# Reworking a minibinder's interface with Cupin

The surface of Cupin that this binder covers is a stretch of β-strands bordered by loops, with alanines and leucines lying among arginines, histidines and aspartates. Our 79-residue minibinder meets it with helices, loops and a strand.

Target sequence: MHGTIDVSQAAAEELEKARTSPHGRSARALLHDGHLRHTLLAILDGEVLGDHLKPPAATLHVLSGTFVVRSDGPDLRLDAGQLAVLPGPRHDVTADGDSTGILTTLAD

Starting binder: SIEEIVDSVIEYFEERGAKKKDGEIVVDGKSYILPEFMAFVDDKFDEIAEEKGYDPFDKKVKKLRNDFTYKYSKEVYNQ

Predicted starting complex, target first:
Amino acid sequence: MHGTIDVSQAAAEELEKARTSPHGRSARALLHDGHLRHTLLAILDGEVLGDHLKPPAATLHVLSGTFVVRSDGPDLRLDAGQLAVLPGPRHDVTADGDSTGILTTLAD
Amino acid sequence: SIEEIVDSVIEYFEERGAKKKDGEIVVDGKSYILPEFMAFVDDKFDEIAEEKGYDPFDKKVKKLRNDFTYKYSKEVYNQ
Repeated sequence: MHGTIDVSQAAAEELEKARTSPHGRSARALLHDGHLRHTLLAILDGEVLGDHLKPPAATLHVLSGTFVVRSDGPDLRLDAGQLAVLPGPRHDVTADGDSTGILTTLAD
Repeated sequence: SIEEIVDSVIEYFEERGAKKKDGEIVVDGKSYILPEFMAFVDDKFDEIAEEKGYDPFDKKVKKLRNDFTYKYSKEVYNQ
């Protein structure tokens, strides 16, 4: 390892953690670079990562499966390979099928 | 009682100084974004539930965990 992250391997590992947990959800920091944060999410079919305030800037890039993002506006459905800015001011994320993705945020 | 799980989880994080700092939550000197912190709370809740003889897969326990994690994480984040 030369300071790079194998995102495919990290996704598989995090999905396995979610599968063995009673709550079916797992999140792991992949990297921090100044204010930049990449966080790997793994959420099993039908599970929800709950209603919380959107950070000032946040995107979700779906690696596998599908995420449905609910907010005060219309639902946002993201399939594998898609990237979108997450809606605000609050949202939750539900998996339609066992799903993984990268949440990118800017810390204050 | 099942509510004793909640008290123990809160105590765990309070003992480790859980608080908002710079838009994140710091626990024991390590920073978490809100989704990471919620996963941490979920994990600790289930661990403590097992220690107290409850089944983390039980429907009532899962409901308590989900409600608690959401409420508690927002309380810490809004501090």

Every structure and every effect on binding here is computed rather than measured. Each variant is built from and compared with the best design so far, called the reference. Mutations always belong to the binder, and target residues are labelled as such.

## E24Y, D43F and K62V

Are E24Y, D43F and K62V expected to compromise binding?

Prediction: Yes, binding is compromised.

In the starting binder, E24 forms a salt bridge with target R37, D43 hydrogen-bonds to target H23, and K62 grazes target P22. All three lose their charge, and the variant cannot be placed reliably on the target. Losing the polar pairings is a plausible cause.

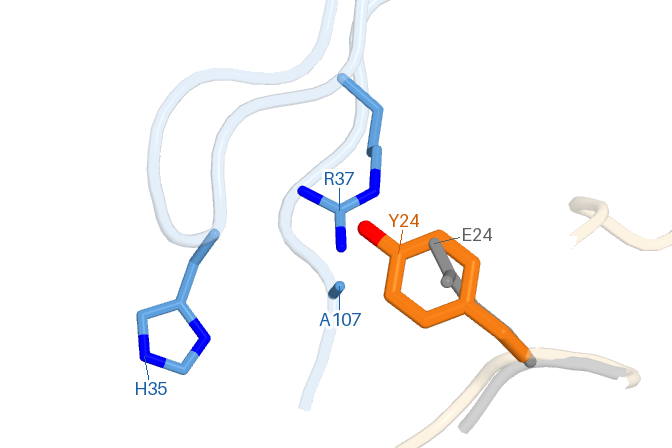
E24Y overlaid on the reference pose near target H35, R37 and A107, with the old side chain gray, the new one orange and target residues blue. Each close-up shows one of several predicted models, with close polar atoms joined by dashes; the text counts only contacts that most of the models share.

## G23S, D42A and D46P

Do G23S, D42A and D46P make a poorer predicted binder?

Prediction: Yes, a far poorer one.

The reference links G23's backbone to target D108, pairs D42 with target R25, and rests D46 against target P22. The variant's position is uncertain. Alanine cannot keep the salt bridge, and proline may distort the binder's second helix.

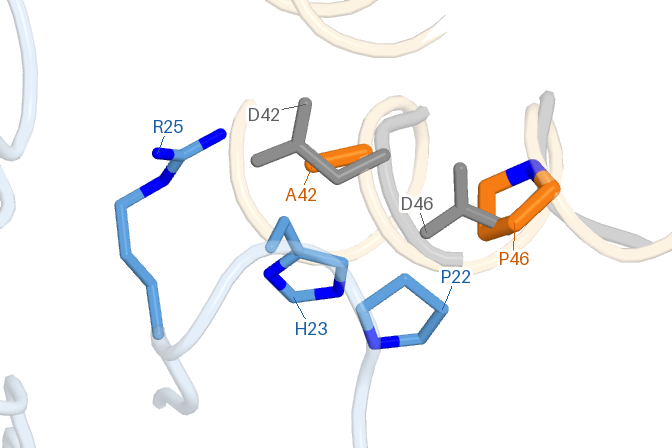
D42A and D46P on the reference pose, with target P22, H23 and R25.

## D22M, P35M and D42F

What's the computed verdict on D22M, P35M and D42F?

Prediction: Unfavorable, with much weaker binding.

D22 shares a backbone hydrogen bond with target D108, and P35 sits against target L49. No dependable complex emerges after mutation. Methionine may fit poorly where compact proline sat, while F42 gives up the charge that suited target R25.

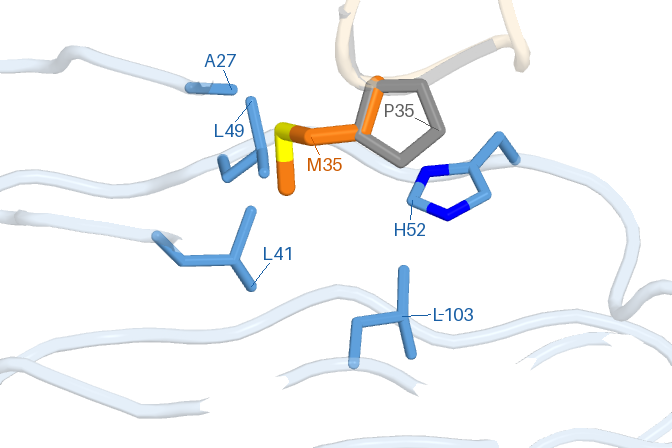
P35M on the reference pose, among target A27, L49, H52 and L103.

## F57A and Y70Q

Which is modelled to bind more tightly, the F57A/Y70Q variant or the reference?

Prediction: The reference does.

F57 leans on target P22, and Y70 lies against target D51 and hydrogen-bonds to it. Removing both rings may cost useful contact surface, though the variant's own contacts are unresolved.

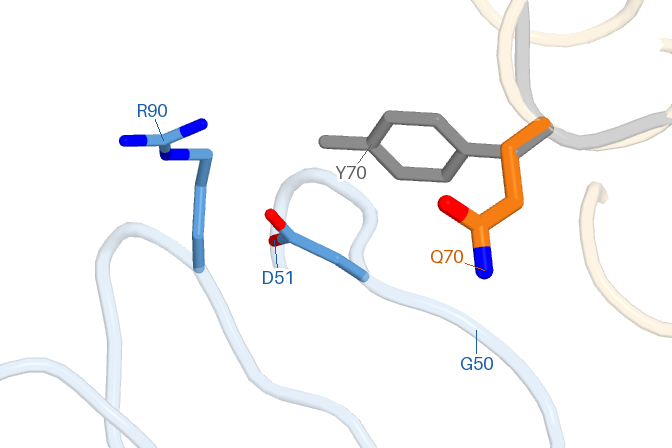
Y70Q on the reference pose, near target G50, D51 and R90.

## L34R, P35S and E36K

How does predicted affinity change with L34R, P35S and E36K?

Prediction: It falls sharply.

At the start of the second helix, L34 brushes target L53, P35 meets target L49, and E36 hydrogen-bonds to the backbone of target A29. The variant has no convincing placement. Lysine cannot accept a hydrogen bond as glutamate does, and the other mutations put polar groups near leucines, so several things may contribute.

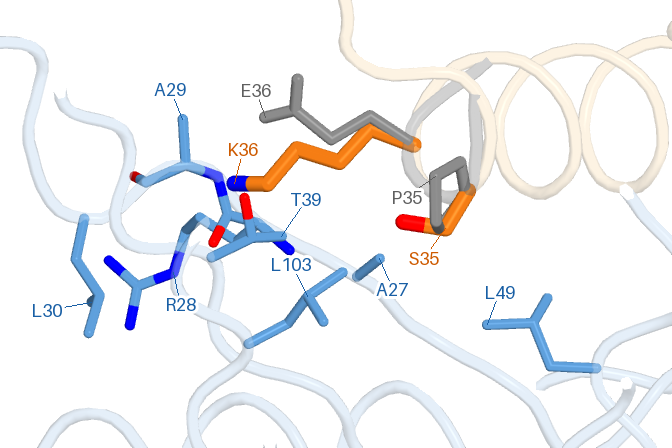
P35S and E36K on the reference pose, with target A27, A29, L49 and L103.

## L34F, D42E and P56V

Should we expect L34F, D42E and P56V to compromise binding?

Prediction: Yes, binding weakens.

L34 skims target L53, D42 pairs with target R25, and binder P56 touches target P22. The mutations preserve charge, yet the binding arrangement becomes uncertain. The old contacts don't reveal which change is responsible.

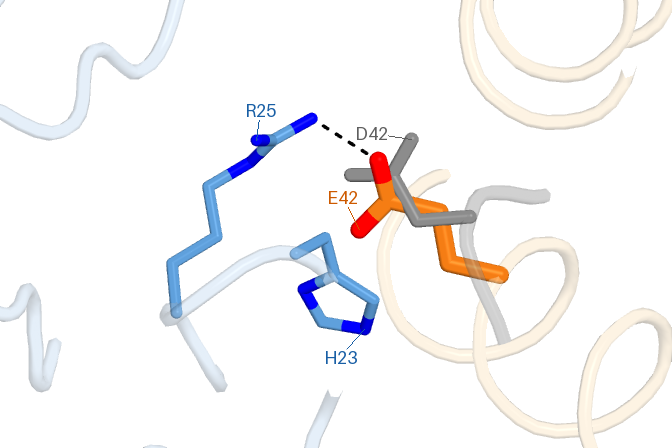
D42E beside target H23 and R25.

## F57W

Is the F57W variant a poorer predicted binder than the reference?

Prediction: No, it is a better one.

Tryptophan keeps this loop position's contact with target P22 and also reaches target S21. Elsewhere, binder K74 gains a salt bridge with target D51. Aromatic rings sit well against proline, and the larger ring probably covers this target loop more fully. F57W is carried forward.

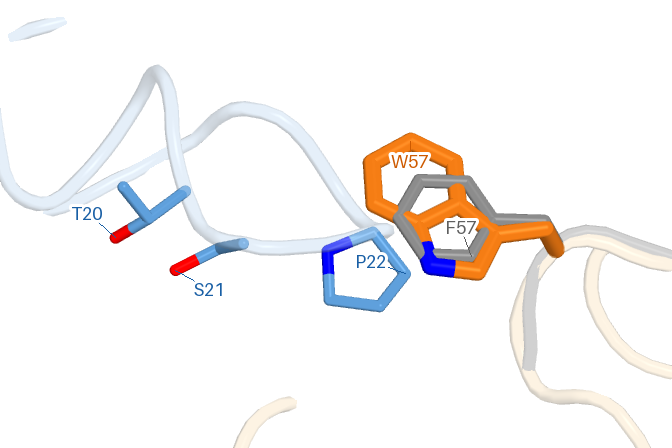
F57W beside target T20, S21 and P22.

## E36Q and D46N

What's the modelled verdict on E36Q with D46N?

Prediction: Strongly unfavorable for binding.

E36 lies over target A27 and A29, bonding to the latter's backbone, while D46 touches target P22. Amides nearly preserve their shapes, yet no trustworthy complex results. That suggests charge or hydrogen-bond acceptance matters at one or both positions.

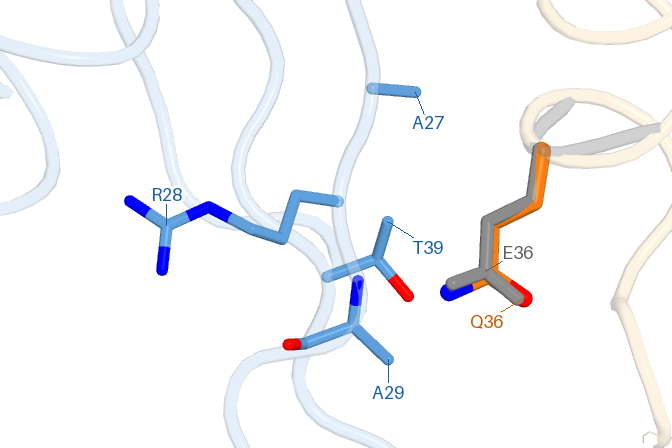
E36Q on the reference pose, with target A27, R28, A29 and T39.

## E24Q, P56M and N78L

Which is expected to hold the target more tightly, E24Q/P56M/N78L or the reference?

Prediction: The reference.

Glutamine cannot reproduce E24's salt bridge with target R37, which may explain the decline. However, binder P56 contacts target P22 and N78 lightly touches target L53, and the variant's uncertain geometry leaves their roles open.

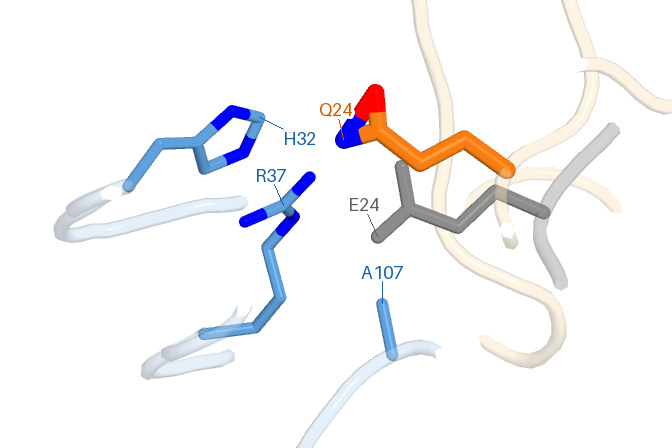
E24Q near target H32, R37 and A107.

## D22G, E36W and R65I

What happens to predicted affinity with D22G, E36W and R65I?

Prediction: It drops steeply.

In this reference, D22 only just reaches target D108, E36 bonds to the backbone of target A29, and R65 rests on target H23. The variant finds no reliable fit. Isoleucine removes a positive charge near target R25, but any benefit may be outweighed by putting bulky tryptophan in glutamate's place.

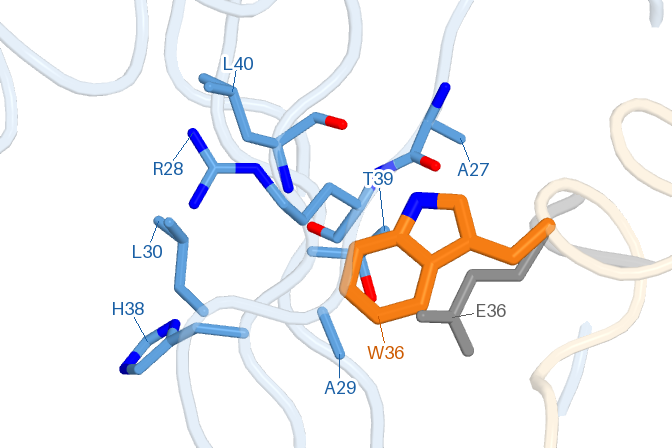
E36W on the reference pose, near target A27, A29 and T39.

## Y70S and K74M

Are Y70S and K74M predicted to compromise binding?

Prediction: No, they strengthen it greatly.

Both sit on the third helix. Y70 and K74 previously engaged target D51, with K74 also near the like charge of target R90. Now S70 hydrogen-bonds to the backbone of target D51, and M74 nestles against target H52 and L53. Binder P35 gains contact with target L103, while E36 loses contact with target A27.

Nonpolar packing and reduced repulsion plausibly outweigh the lost salt bridge, though neither mutation can be credited alone. Both join the reference.

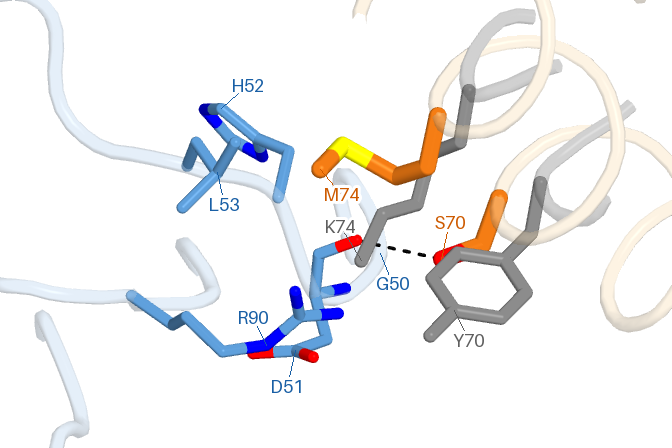
K74M and Y70S with target D51, H52, L53 and R90.

## I33S and D42S

Do I33S and D42S give a poorer computed binder?

Prediction: Yes, much poorer.

I33, in a loop, lies across target R37, T39 and L103, while D42 meets target H23 and R25. With serines at both positions, the binder's placement is unclear. Lost hydrophobic coverage, the lost salt bridge or both could be responsible.

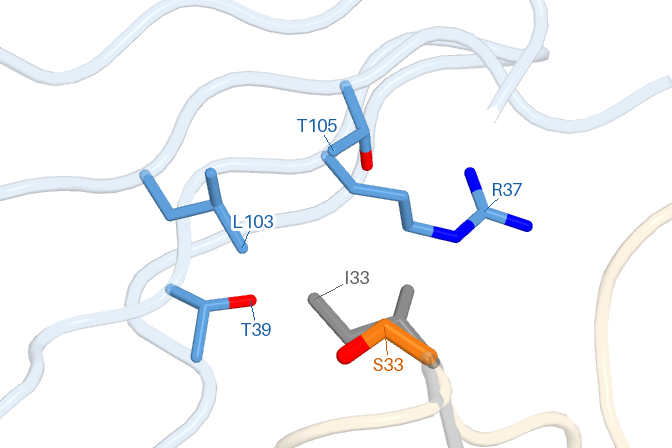
I33S beside target R37, T39, L103 and T105.

## E14K, G23W and D42S

What's the computed verdict on E14K, G23W and D42S?

Prediction: Favorable, with stronger binding.

G23 offered a backbone hydrogen bond to target D108. W23 spreads over target P56, A107 and D108, and bonds backbone to backbone with target A107. S42 stays against target H23 and replaces the salt bridge to target R25 with a hydrogen bond. Position 14 has no stable target contact before or after.

Nearby contacts shift: binder E24 and E36 regain packing, while D22 and N66 lose hydrogen bonds. Tryptophan's added surface is an appealing explanation, but its effect isn't isolated. Since D42S is tolerated here, I33S looks the likelier problem in the previous variant. E14K, G23W and D42S all carry forward.

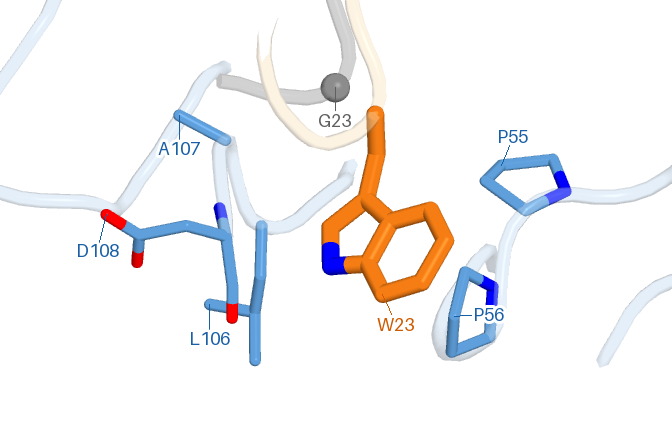
G23W with target P55, P56, A107 and D108.

## K21R, E24R and E36R

Which has the tighter predicted binding, K21R/E24R/E36R or the reference?

Prediction: The reference, by a wide margin.

K21 hardly reaches target A107, but E24 pairs with target R37 and E36 bonds to the backbone of target A29. The variant cannot be positioned with confidence. R24 would probably repel target R37, and R36 is ill suited to accepting a hydrogen bond.

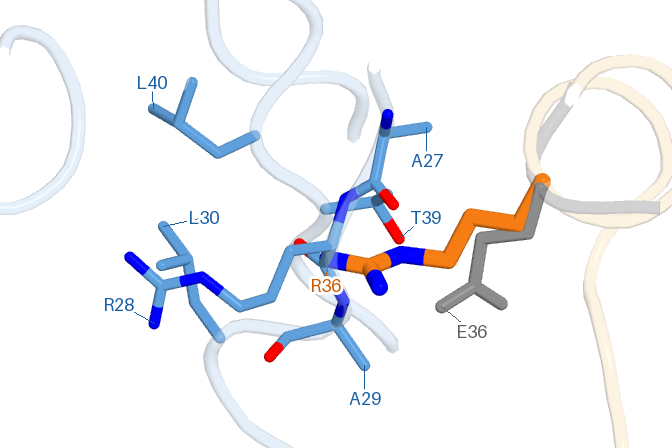
E36R on the reference pose, near target A27, R28, A29 and T39.

## L34D, M38R and S70A

How does modelled affinity respond to L34D, M38R and S70A?

Prediction: It falls a long way.

L34 touches target H52, M38 covers target L49, G50 and H52, and S70 bonds to the backbone of target D51. The new contacts are undetermined, but burying charges in that patch is probably costly, and alanine lacks serine's hydroxyl.

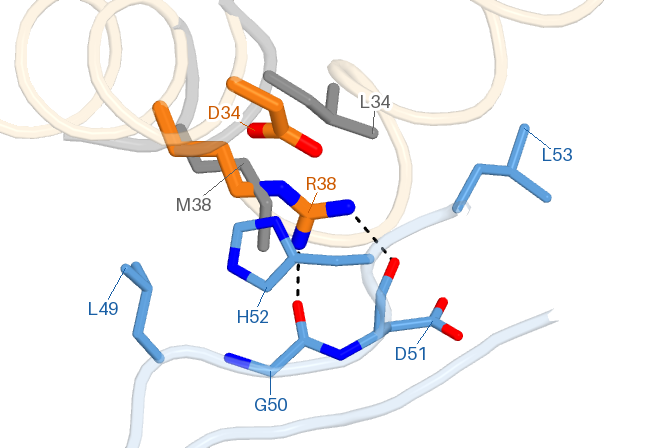
M38R and L34D beside target L49, G50, H52 and L53.

## D46S and S70E

Are D46S and S70E expected to compromise binding?

Prediction: Yes, severely.

D46 rests against target P22, and S70 sits close to the backbone of target D51. No clear binding mode survives. A longer, negative side chain at 70 could crowd that loop and repel the aspartate, though D46S may also contribute.

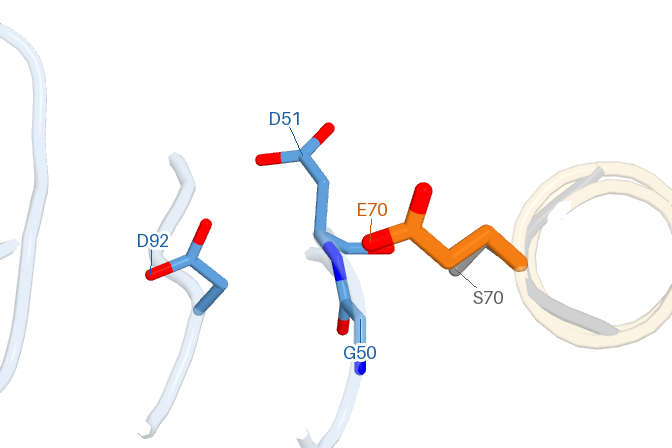
S70E on the reference pose, near target G50, D51 and D92.

## L34H and R65M

Is L34H/R65M a poorer modelled binder than the reference?

Prediction: Yes, far poorer.

H34 still touches target H52, and M65 still meets target H23, but R65's hydrogen bond to the backbone of target P22 disappears. Elsewhere, binder D22 and E24 lose packing, W23 reaches target P55, and N66 bonds to target R25. The lost backbone bond may matter, but these mixed changes don't fully explain so large a drop.

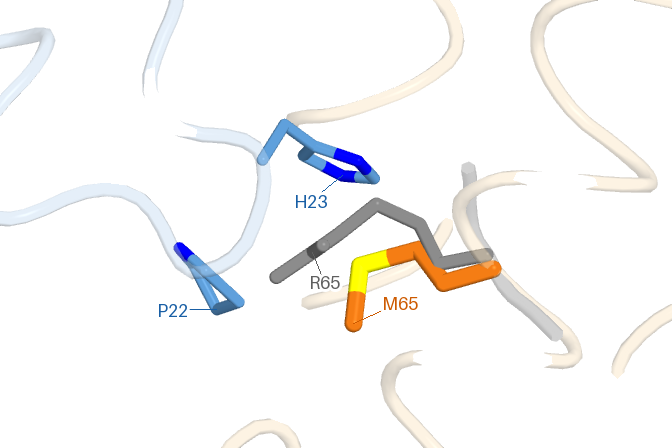
R65M near target P22 and H23, with the reference binder laid onto the variant's pose.

## E24M

What's the modelled verdict on E24M?

Prediction: Unfavorable, with far weaker binding.

E24, on the second strand, touches target A107 and forms a salt bridge with target R37. Methionine offers similar reach without the charge, and this mutation alone leaves the complex poorly defined. Together with the tyrosine, glutamine and arginine variants, it suggests that the charge pair matters.

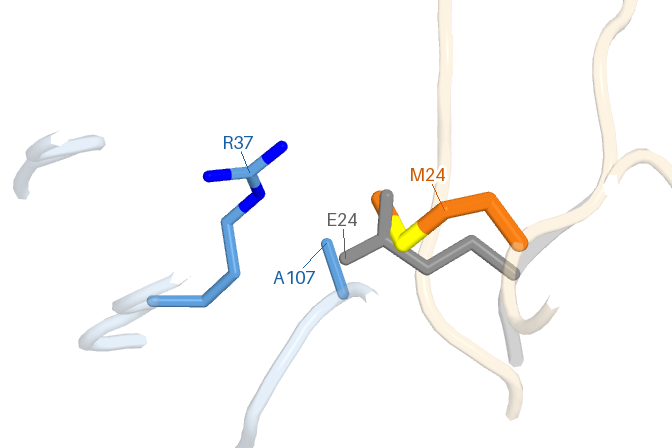
E24M on the reference pose, beside target R37 and A107.

## P56L

Which is computed to bind more tightly, the P56L variant or the reference?

Prediction: The reference, by far.

Binder P56 lies against target P22, next to binder W57. Leucine is also nonpolar, yet the variant has no dependable placement. Proline's rigid ring may shape this loop, which would also fit the declines in the variants carrying valine or methionine here.

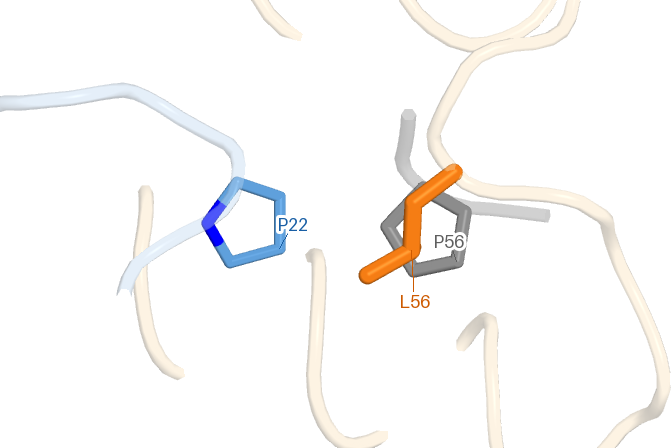
P56L on the reference pose, beside target P22.

## What this target wants from a binder

The best design carries E14K, G23W, D42S, F57W, Y70S and K74M. It is predicted to bind far better than the starting design, with a confidently modelled interface.

Final binder: SIEEIVDSVIEYFKERGAKKKDWEIVVDGKSYILPEFMAFVSDKFDEIAEEKGYDPWDKKVKKLRNDFTSKYSMEVYNQ

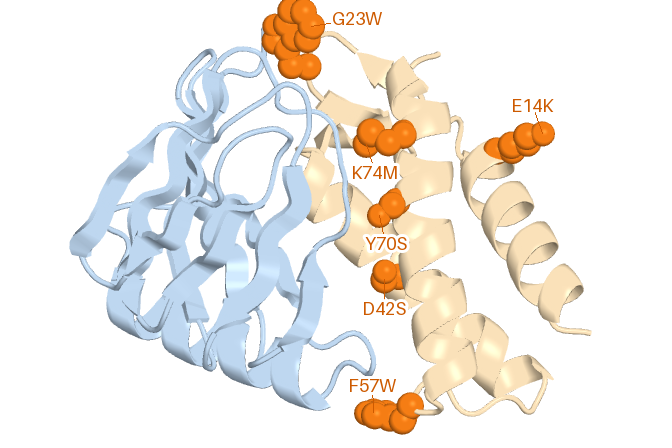
The whole final complex, with the target pale blue, the binder pale orange and the side chains that differ from the start as orange spheres.

Over the target's strands, the predictions favor nonpolar side chains flanked by glutamates. Binder I33, P35 and M38 together cover target L49 and L103, while E24 pairs with target R37 and E36 bonds to the backbone of target A29. The evidence for E24 includes a single mutation, whereas the others change only in combination.

At the target's loops, the predictions favor rings and close packing: binder P56 and W57 against target P22, W23 against target P56 and A107, and L34 and M74 against target H52. Small hydroxyl groups fit at binder positions 42 and 70, bonding to target R25 and the backbone of target D51, while binder R65 reaches the backbone of target P22.

The predictions most directly discourage removing the acid at binder position 24 or the proline at 56. Combined mutations also argue against replacing E36, shrinking I33, putting charges at 34 or 38, placing an acid at 70, or introducing proline at 46 within the helix.